# Designing a nanobody against an archaeal Lrp/AsnC family transcriptional regulator

Target sequence: MITCYVLINVESKHEEQVFKELYALKEVEGIQEVFGQYDIIIKTSAENITTLRKQVIEKIRGVRGVLHSTTLITAEGGR

Starting nanobody, numbered sequentially along its chain: QVQLQESGGGLVQPGGSLRLSCAASGFTVSTFQMGWFRQAPGKEREFVAASGGLDGATNYADSVKGRFTISTDNAKNTVYLQMNSLNSGDTAVYYCAASPFILTYPEDAKRYDYWGQGTQVTVSS

Predicted complex (target, then binder):
Amino acid sequence: MITCYVLINVESKHEEQVFKELYALKEVEGIQEVFGQYDIIIKTSAENITTLRKQVIEKIRGVRGVLHSTTLITAEGGR
Amino acid sequence: QVQLQESGGGLVQPGGSLRLSCAASGFTVSTFQMGWFRQAPGKEREFVAASGGLDGATNYADSVKGRFTISTDNAKNTVYLQMNSLNSGDTAVYYCAASPFILTYPEDAKRYDYWGQGTQVTVSS
């Protein structure tokens, strides 16, 4: 299993709707609104990078109002 | 450093009550998803209750609904589990758990990032 964080920017006026739609995705394990360069951070896991892109990232980017997403893969060792 | 310390366990008669405490350090409990789990010998860790979900939601396992109440004291940075009408099926080690994320399945122990060491609750006559 690969643990990933997805950083998301959301279109203005779509913040609540995007949050709720992302929260409802089965692939989303945890979600948090954040301040700064990004609007939402998601924690998710996948068996491998191919699954992550096809089954997780595509679903996230398909939510209306998601402008951009950047995926961070967890470094081993918890640092 | 995130740490969770449970306390308040002990021996109690059926029908009795206990209040468990989970003192947190290294984070503010009001900003985290908090949960209580329990584990009886030879069984998998089982969900009991959660707080801090979407819009402040609380969740309870069906087996404890109406008997257990999760709450927080932000001034003490502590989460509580009030357990009433205890029966032998409640005998277990109780664990406090935490995540910085709002969890989509707060009942799933694997979703929590931080765990306490547990406190024993024994219900016997």

Every structure and outcome here is a computed prediction, and none is a laboratory measurement.

## CDR3 and its surroundings

Step 1. In the binder's CDR3, T104 lies against target Y23 and V28 and hydrogen-bonds to the backbone of V28 and E29. What does T104V do?

Prediction: The replacement is predicted to impair binding severely, and the nanobody no longer has a reliable placement. Valine has threonine's shape but no hydroxyl, so the likely cause is the loss of side-chain hydrogen bonding to the target's backbone.

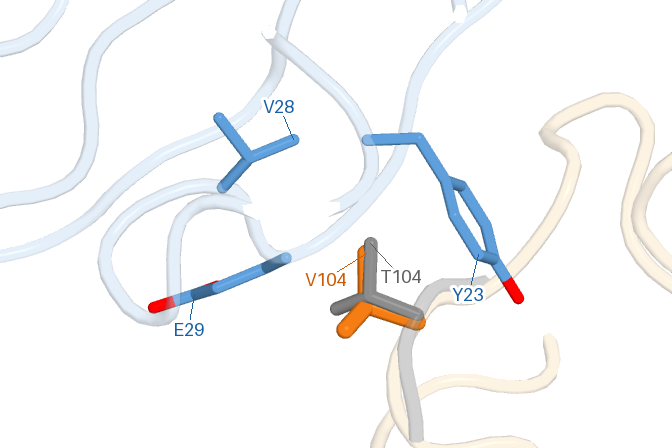
T104V near target Y23, V28 and E29, with the old side chain gray, the new one orange and target residues blue. Here and below, any dashes link polar atoms that lie close in one sampled model; only those that persist from model to model count as bonds in the text.

Step 2. Binder D55 in CDR2 has no lasting contact, P100 in CDR3 grazes target Q32, and T104 binds as before. How do D55W, P100F and T104N fare together?

Prediction: This is a predicted gain, and it becomes the baseline. W55 rests on helix residues F19 and K20 of the target. F100 meets target Q32 and I41 and forms a backbone hydrogen bond to Q32, as does binder T31. N104 hydrogen-bonds to the target backbone at K26, V28 and E29. Binder L54 leaves target Y23, R111 loosens from E29, and D113 loses its salt bridge to K43. Added aromatic burial plausibly outweighs these losses, though no single replacement can be credited.

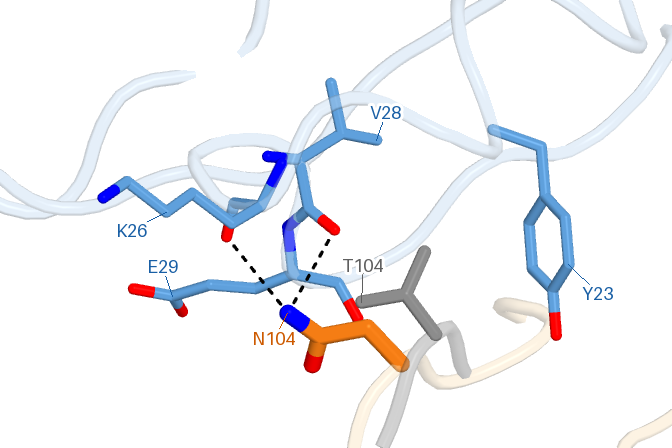
T104N near target Y23, K26, V28 and E29.

Step 3. Binder I102 contacts target Y23 and pairs backbone to backbone with I31, while its neighbor L103 only brushes Y23 and E29. What follows from I102L with L103Q?

Prediction: The pair scores far below the baseline, with no dependable binding arrangement. Isoleucine's branching may favor the extended backbone needed for strand pairing, but the polar glutamine could also be responsible.

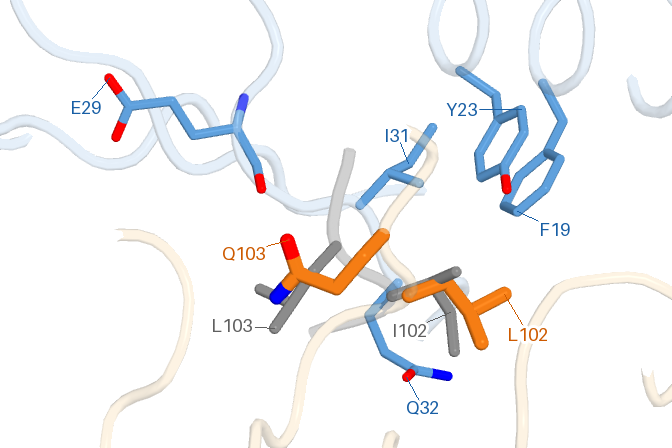
I102L and L103Q near target F19, Y23, E29, I31 and Q32.

Step 4. Binder F101 nestles among target Y5, G30, I31, I41 and K43, and N104 bonds to the backbone at K26, V28 and E29. What is the effect of F101L with N104D?

Prediction: Predicted affinity falls sharply, and the docking becomes uncertain. Leucine covers less surface than phenylalanine, and aspartate cannot donate asparagine's side-chain hydrogen bonds. Either could account for the loss.

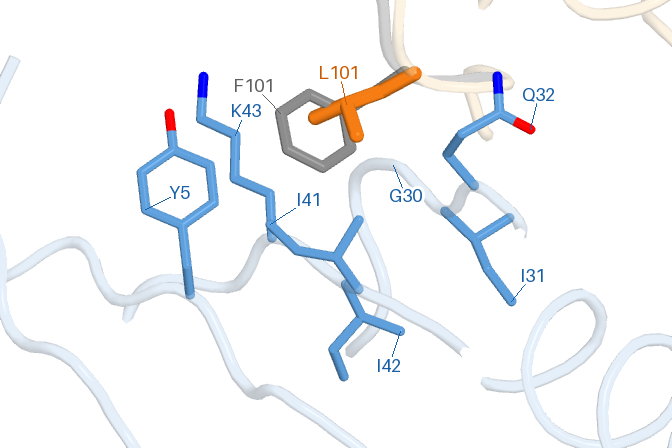
F101L near target Y5, G30, I31, I41 and K43.

## CDR1 and CDR2 alongside CDR3

Step 5. Binder T31 in CDR1 has a backbone hydrogen bond to target Q32, and L54 in CDR2 just reaches E33. How does the design respond to T31K and L54W?

Prediction: The pair is predicted to stabilize the complex and is carried forward. K31 keeps the bond to Q32 and adds a salt bridge with target E33, while W54 leans on E16 in the target's helix. Charge pairing and added contact area may both contribute.

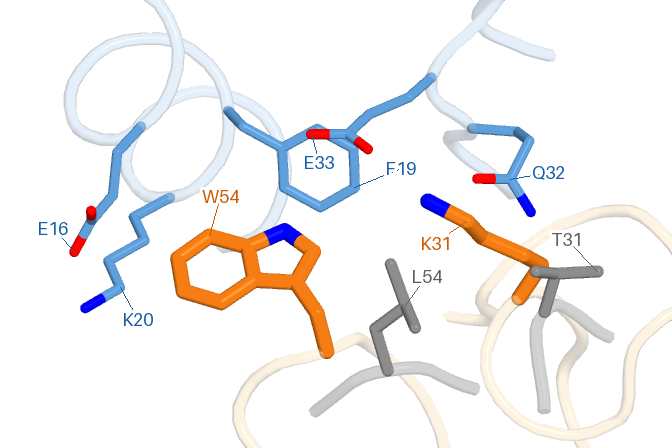
L54W and T31K near target E16, F19, K20, Q32 and E33.

Step 6. Binder K31 engages target Q32 and E33, F101 occupies the patch around Y5 and I41, and R111 in CDR3 skims E29. What happens with K31R, F101I and R111K?

Prediction: A large predicted loss results, and no convincing complex forms. The lysine and arginine exchanges preserve charge, so the missing ring at 101 is the leading suspect, although this step does not isolate it.

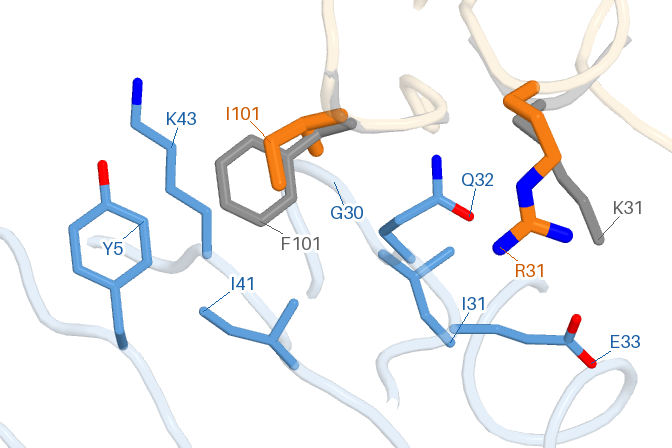
F101I and K31R near target Y5, I31, Q32, E33, I41 and K43.

Step 7. Binder W55 now sits against target F19 and Y23, and I102 contacts Y23 and I31, pairing with the I31 backbone. Where do W55G and I102R leave the design?

Prediction: It scores below the baseline. G55 makes no persistent contact, and R102 stays paired with I31 but leaves Y23. Binder W54 picks up Y23, and R111 bonds to the target's E29 backbone. N104 trades its backbone bonds with target K26 and E29 for one with L25 and rests less on V28. Reduced hydrophobic cover of the target's helix probably costs more than this rearrangement recovers.

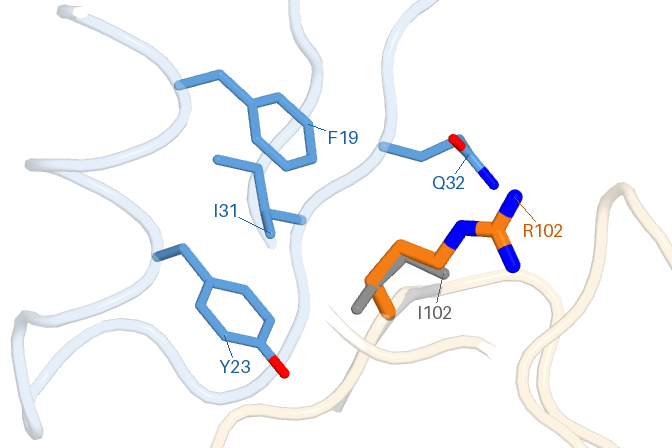
I102R near target F19, Y23, I31 and Q32.

Step 8. Binder F32 in CDR1 makes only glancing contact with target Q32. What does F32R do?

Prediction: Predicted affinity drops steeply. R32 touches Q32 just as lightly, while binder W55 loses target F19. The contacts at 32 do not explain so large an effect; the phenylalanine may support the binder's own loops.

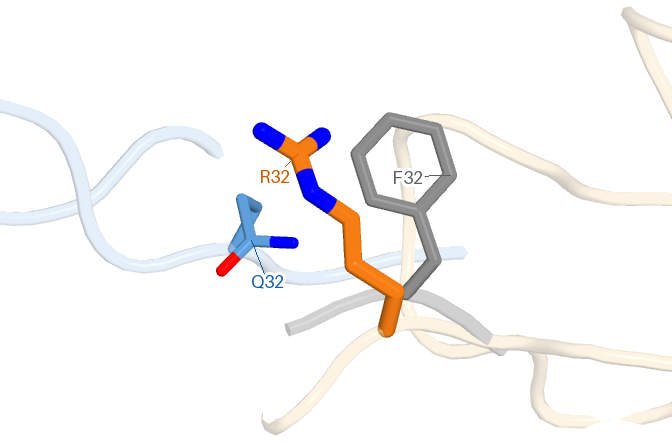
F32R near target Q32.

## CDR3 positions 100 to 104

Step 9. Binder L103 lightly brushes target Y23, E29 and G30, while N104 lies along V28 and E29 and bonds to the backbone there and at K26. What comes of L103N with N104W?

Prediction: The pair is predicted to destabilize the complex greatly, leaving its geometry unresolved. Tryptophan may be too bulky to approach the target's loop as asparagine does, though the change at 103 may share the blame.

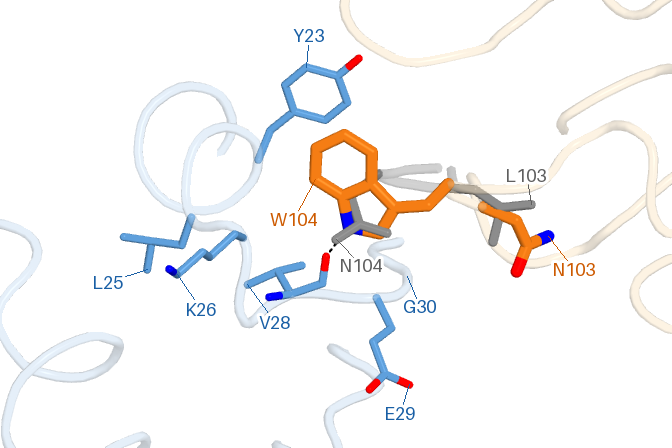
N104W and L103N near target Y23, L25, K26, V28, E29 and G30.

Step 10. Binder F101 spans target Y5, G30, I31, I41 and K43. How does F101V fare on its own?

Prediction: It scores far below the baseline, and the binder finds no settled position. Valine is hydrophobic but short, which suggests that this patch needs a ring's reach and flat surface. That would also fit the designs carrying leucine or isoleucine here.

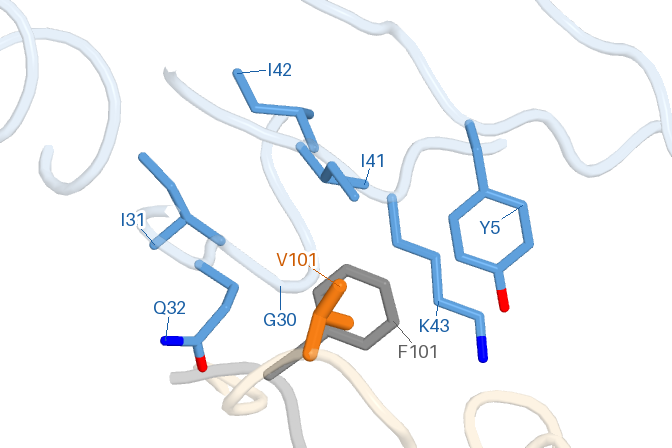
F101V near target Y5, G30, I31, I41 and K43.

Step 11. With binder F101 on the same patch and N104 bonded to the target's K26, V28 and E29 backbone, what do F101P and N104S do?

Prediction: They are predicted to impair binding heavily, and no trustworthy placement emerges. Proline removes the aromatic ring and constrains the backbone beside the strand pairing. Serine is polar but may be too short to reproduce asparagine's bonds; its separate effect is unknown.

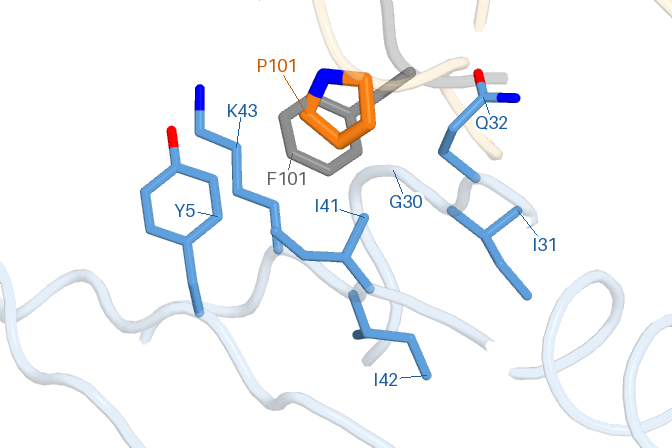
F101P near target Y5, G30, I31, I41 and K43.

Step 12. Binder F100 contacts target Q32 and I41, F101 covers the Y5 patch, and L103 grazes Y23, E29 and G30. What is the result of F100Y, F101Y and L103M?

Prediction: The result is a large predicted loss, with the binding mode left in doubt. Both rings survive, but their new hydroxyls may be crowded or buried without partners. A contribution from methionine cannot be excluded.

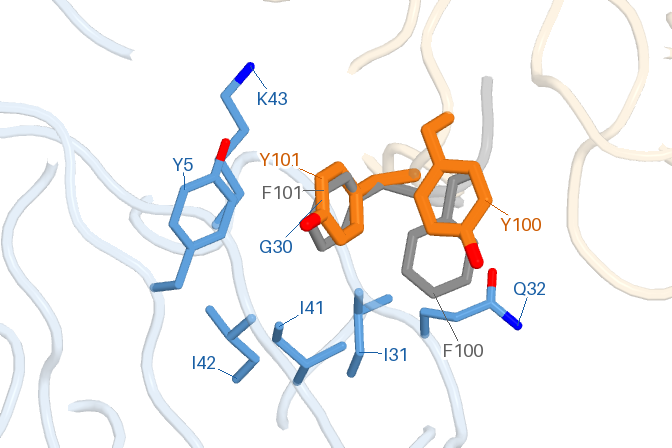
F101Y and F100Y near target Y5, G30, I31, Q32, I41 and K43.

## CDR2 and the contacts along CDR3

Step 13. Binder W54 in CDR2 leans on target E16. What does W54Y do?

Prediction: The replacement is predicted to improve binding and joins the baseline. Y54 itself has no consistent target contact. Its neighbor W55, however, leaves target Y23, takes up E16 and hydrogen-bonds to E33. The smaller ring at 54 apparently lets W55 settle into a more favorable position.

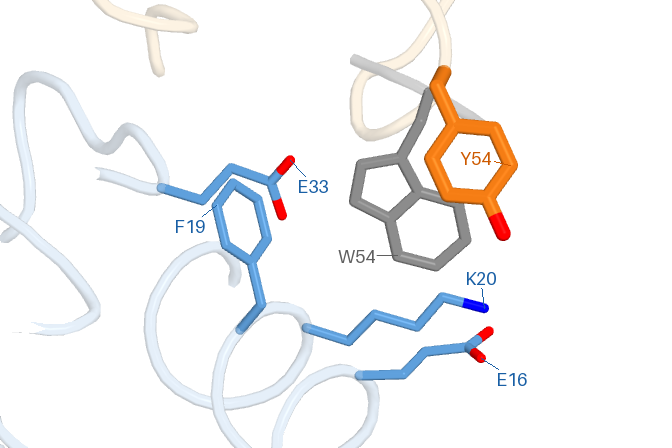
W54Y near target E16, F19, K20 and E33.

Step 14. Binder F101 still contacts target Y5, G30, I31, I41 and K43. What happens when F101Y is made alone?

Prediction: Predicted affinity falls, though the complex holds and Y101 touches the same residues. The contacts do not explain the decline; burying a hydroxyl may carry a cost. The collapse in step 12, on the previous baseline, therefore probably involves the other replacements too.

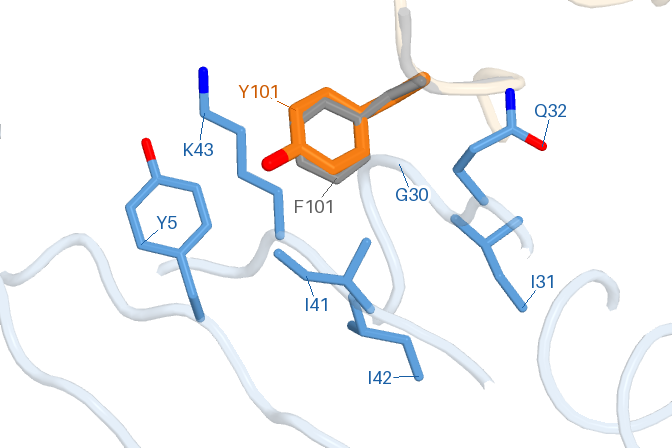
F101Y near target Y5, G30, I31, I41 and K43.

Step 15. Binder F100 lies on target Q32 and I41, with a backbone bond to Q32, and R111 only skims E29. How do F100H and R111I compare with the baseline?

Prediction: They score far below it, and the nanobody's placement becomes unreliable. A smaller, more polar histidine may suit I41 poorly, and isoleucine removes a positive charge near E29. The two effects cannot be separated.

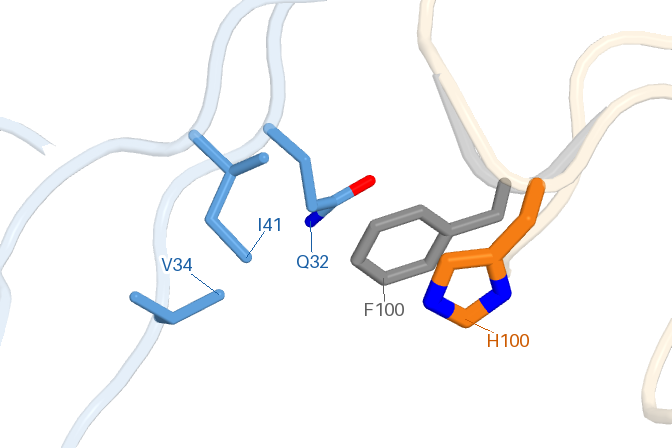
F100H near target Q32, V34 and I41.

Step 16. Binder G56 in CDR2 just touches target Y23, and N104 bonds to the backbone at K26, V28 and E29. What follows from G56W and N104L?

Prediction: The pair is predicted to destabilize the complex considerably. W56 finds no stable contact. L104 lies against target K26, V28 and E29 and keeps the backbone pairing with E29, but the bonds to K26 and V28 disappear. Binder R111 gains a salt bridge with target E29, while K31 loses its bridge with E33. As with valine, a nonpolar side chain at 104 probably leaves the target's backbone unsatisfied, though losing glycine's flexibility may matter too.

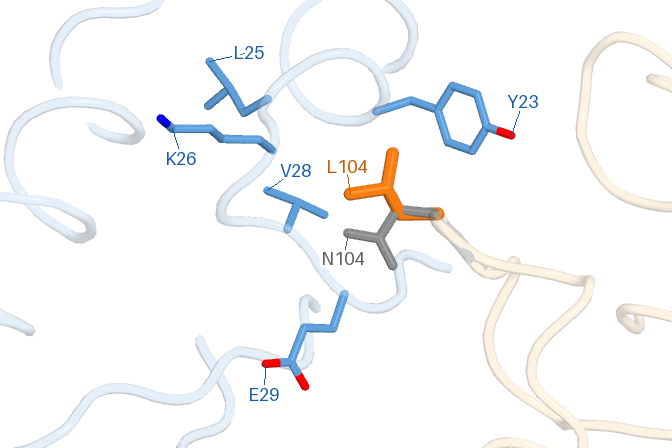
N104L near target Y23, L25, K26, V28 and E29.

## The whole interface

The best design comes from step 13 and carries T31K, L54Y, D55W, P100F and T104N. It scores far above the starting nanobody, with a confidently predicted interface.

Final sequence: QVQLQESGGGLVQPGGSLRLSCAASGFTVSKFQMGWFRQAPGKEREFVAASGGYWGATNYADSVKGRFTISTDNAKNTVYLQMNSLNSGDTAVYYCAASFFILNYPEDAKRYDYWGQGTQVTVSS

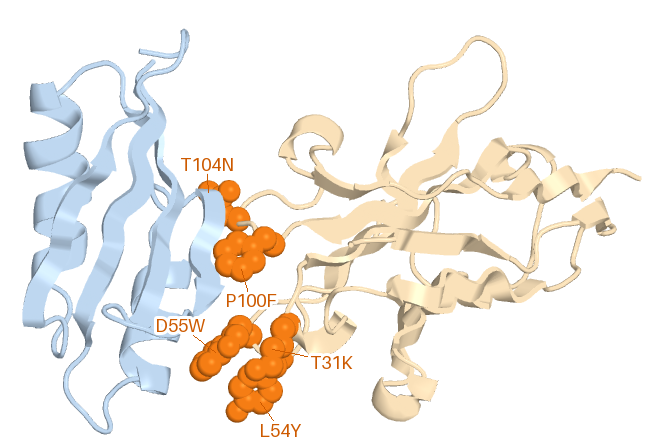
The final complex, with the target pale blue, the binder pale orange and side chains that differ from the start shown as orange spheres.

The predictions favor a CDR3 that pairs its backbone with target E29 and I31. Binder position 101 prefers phenylalanine against target Y5, G30, I31, I41 and K43, and position 104 prefers a small hydrogen-bond donor, asparagine or threonine, facing the target's loop backbone. Hydrophobic F100 and I102 cover target I41 and Y23, though their individual value is less certain.

Outside CDR3, the favored design places binder W55 against target E16, F19 and K20, with tyrosine preferred to tryptophan beside it at 54. Positively charged K31 complements target E33.

The predictions argue against smaller side chains or an added hydroxyl at binder position 101, nonpolar residues at 104, and arginine in place of F32, whose importance its slight target contact conceals.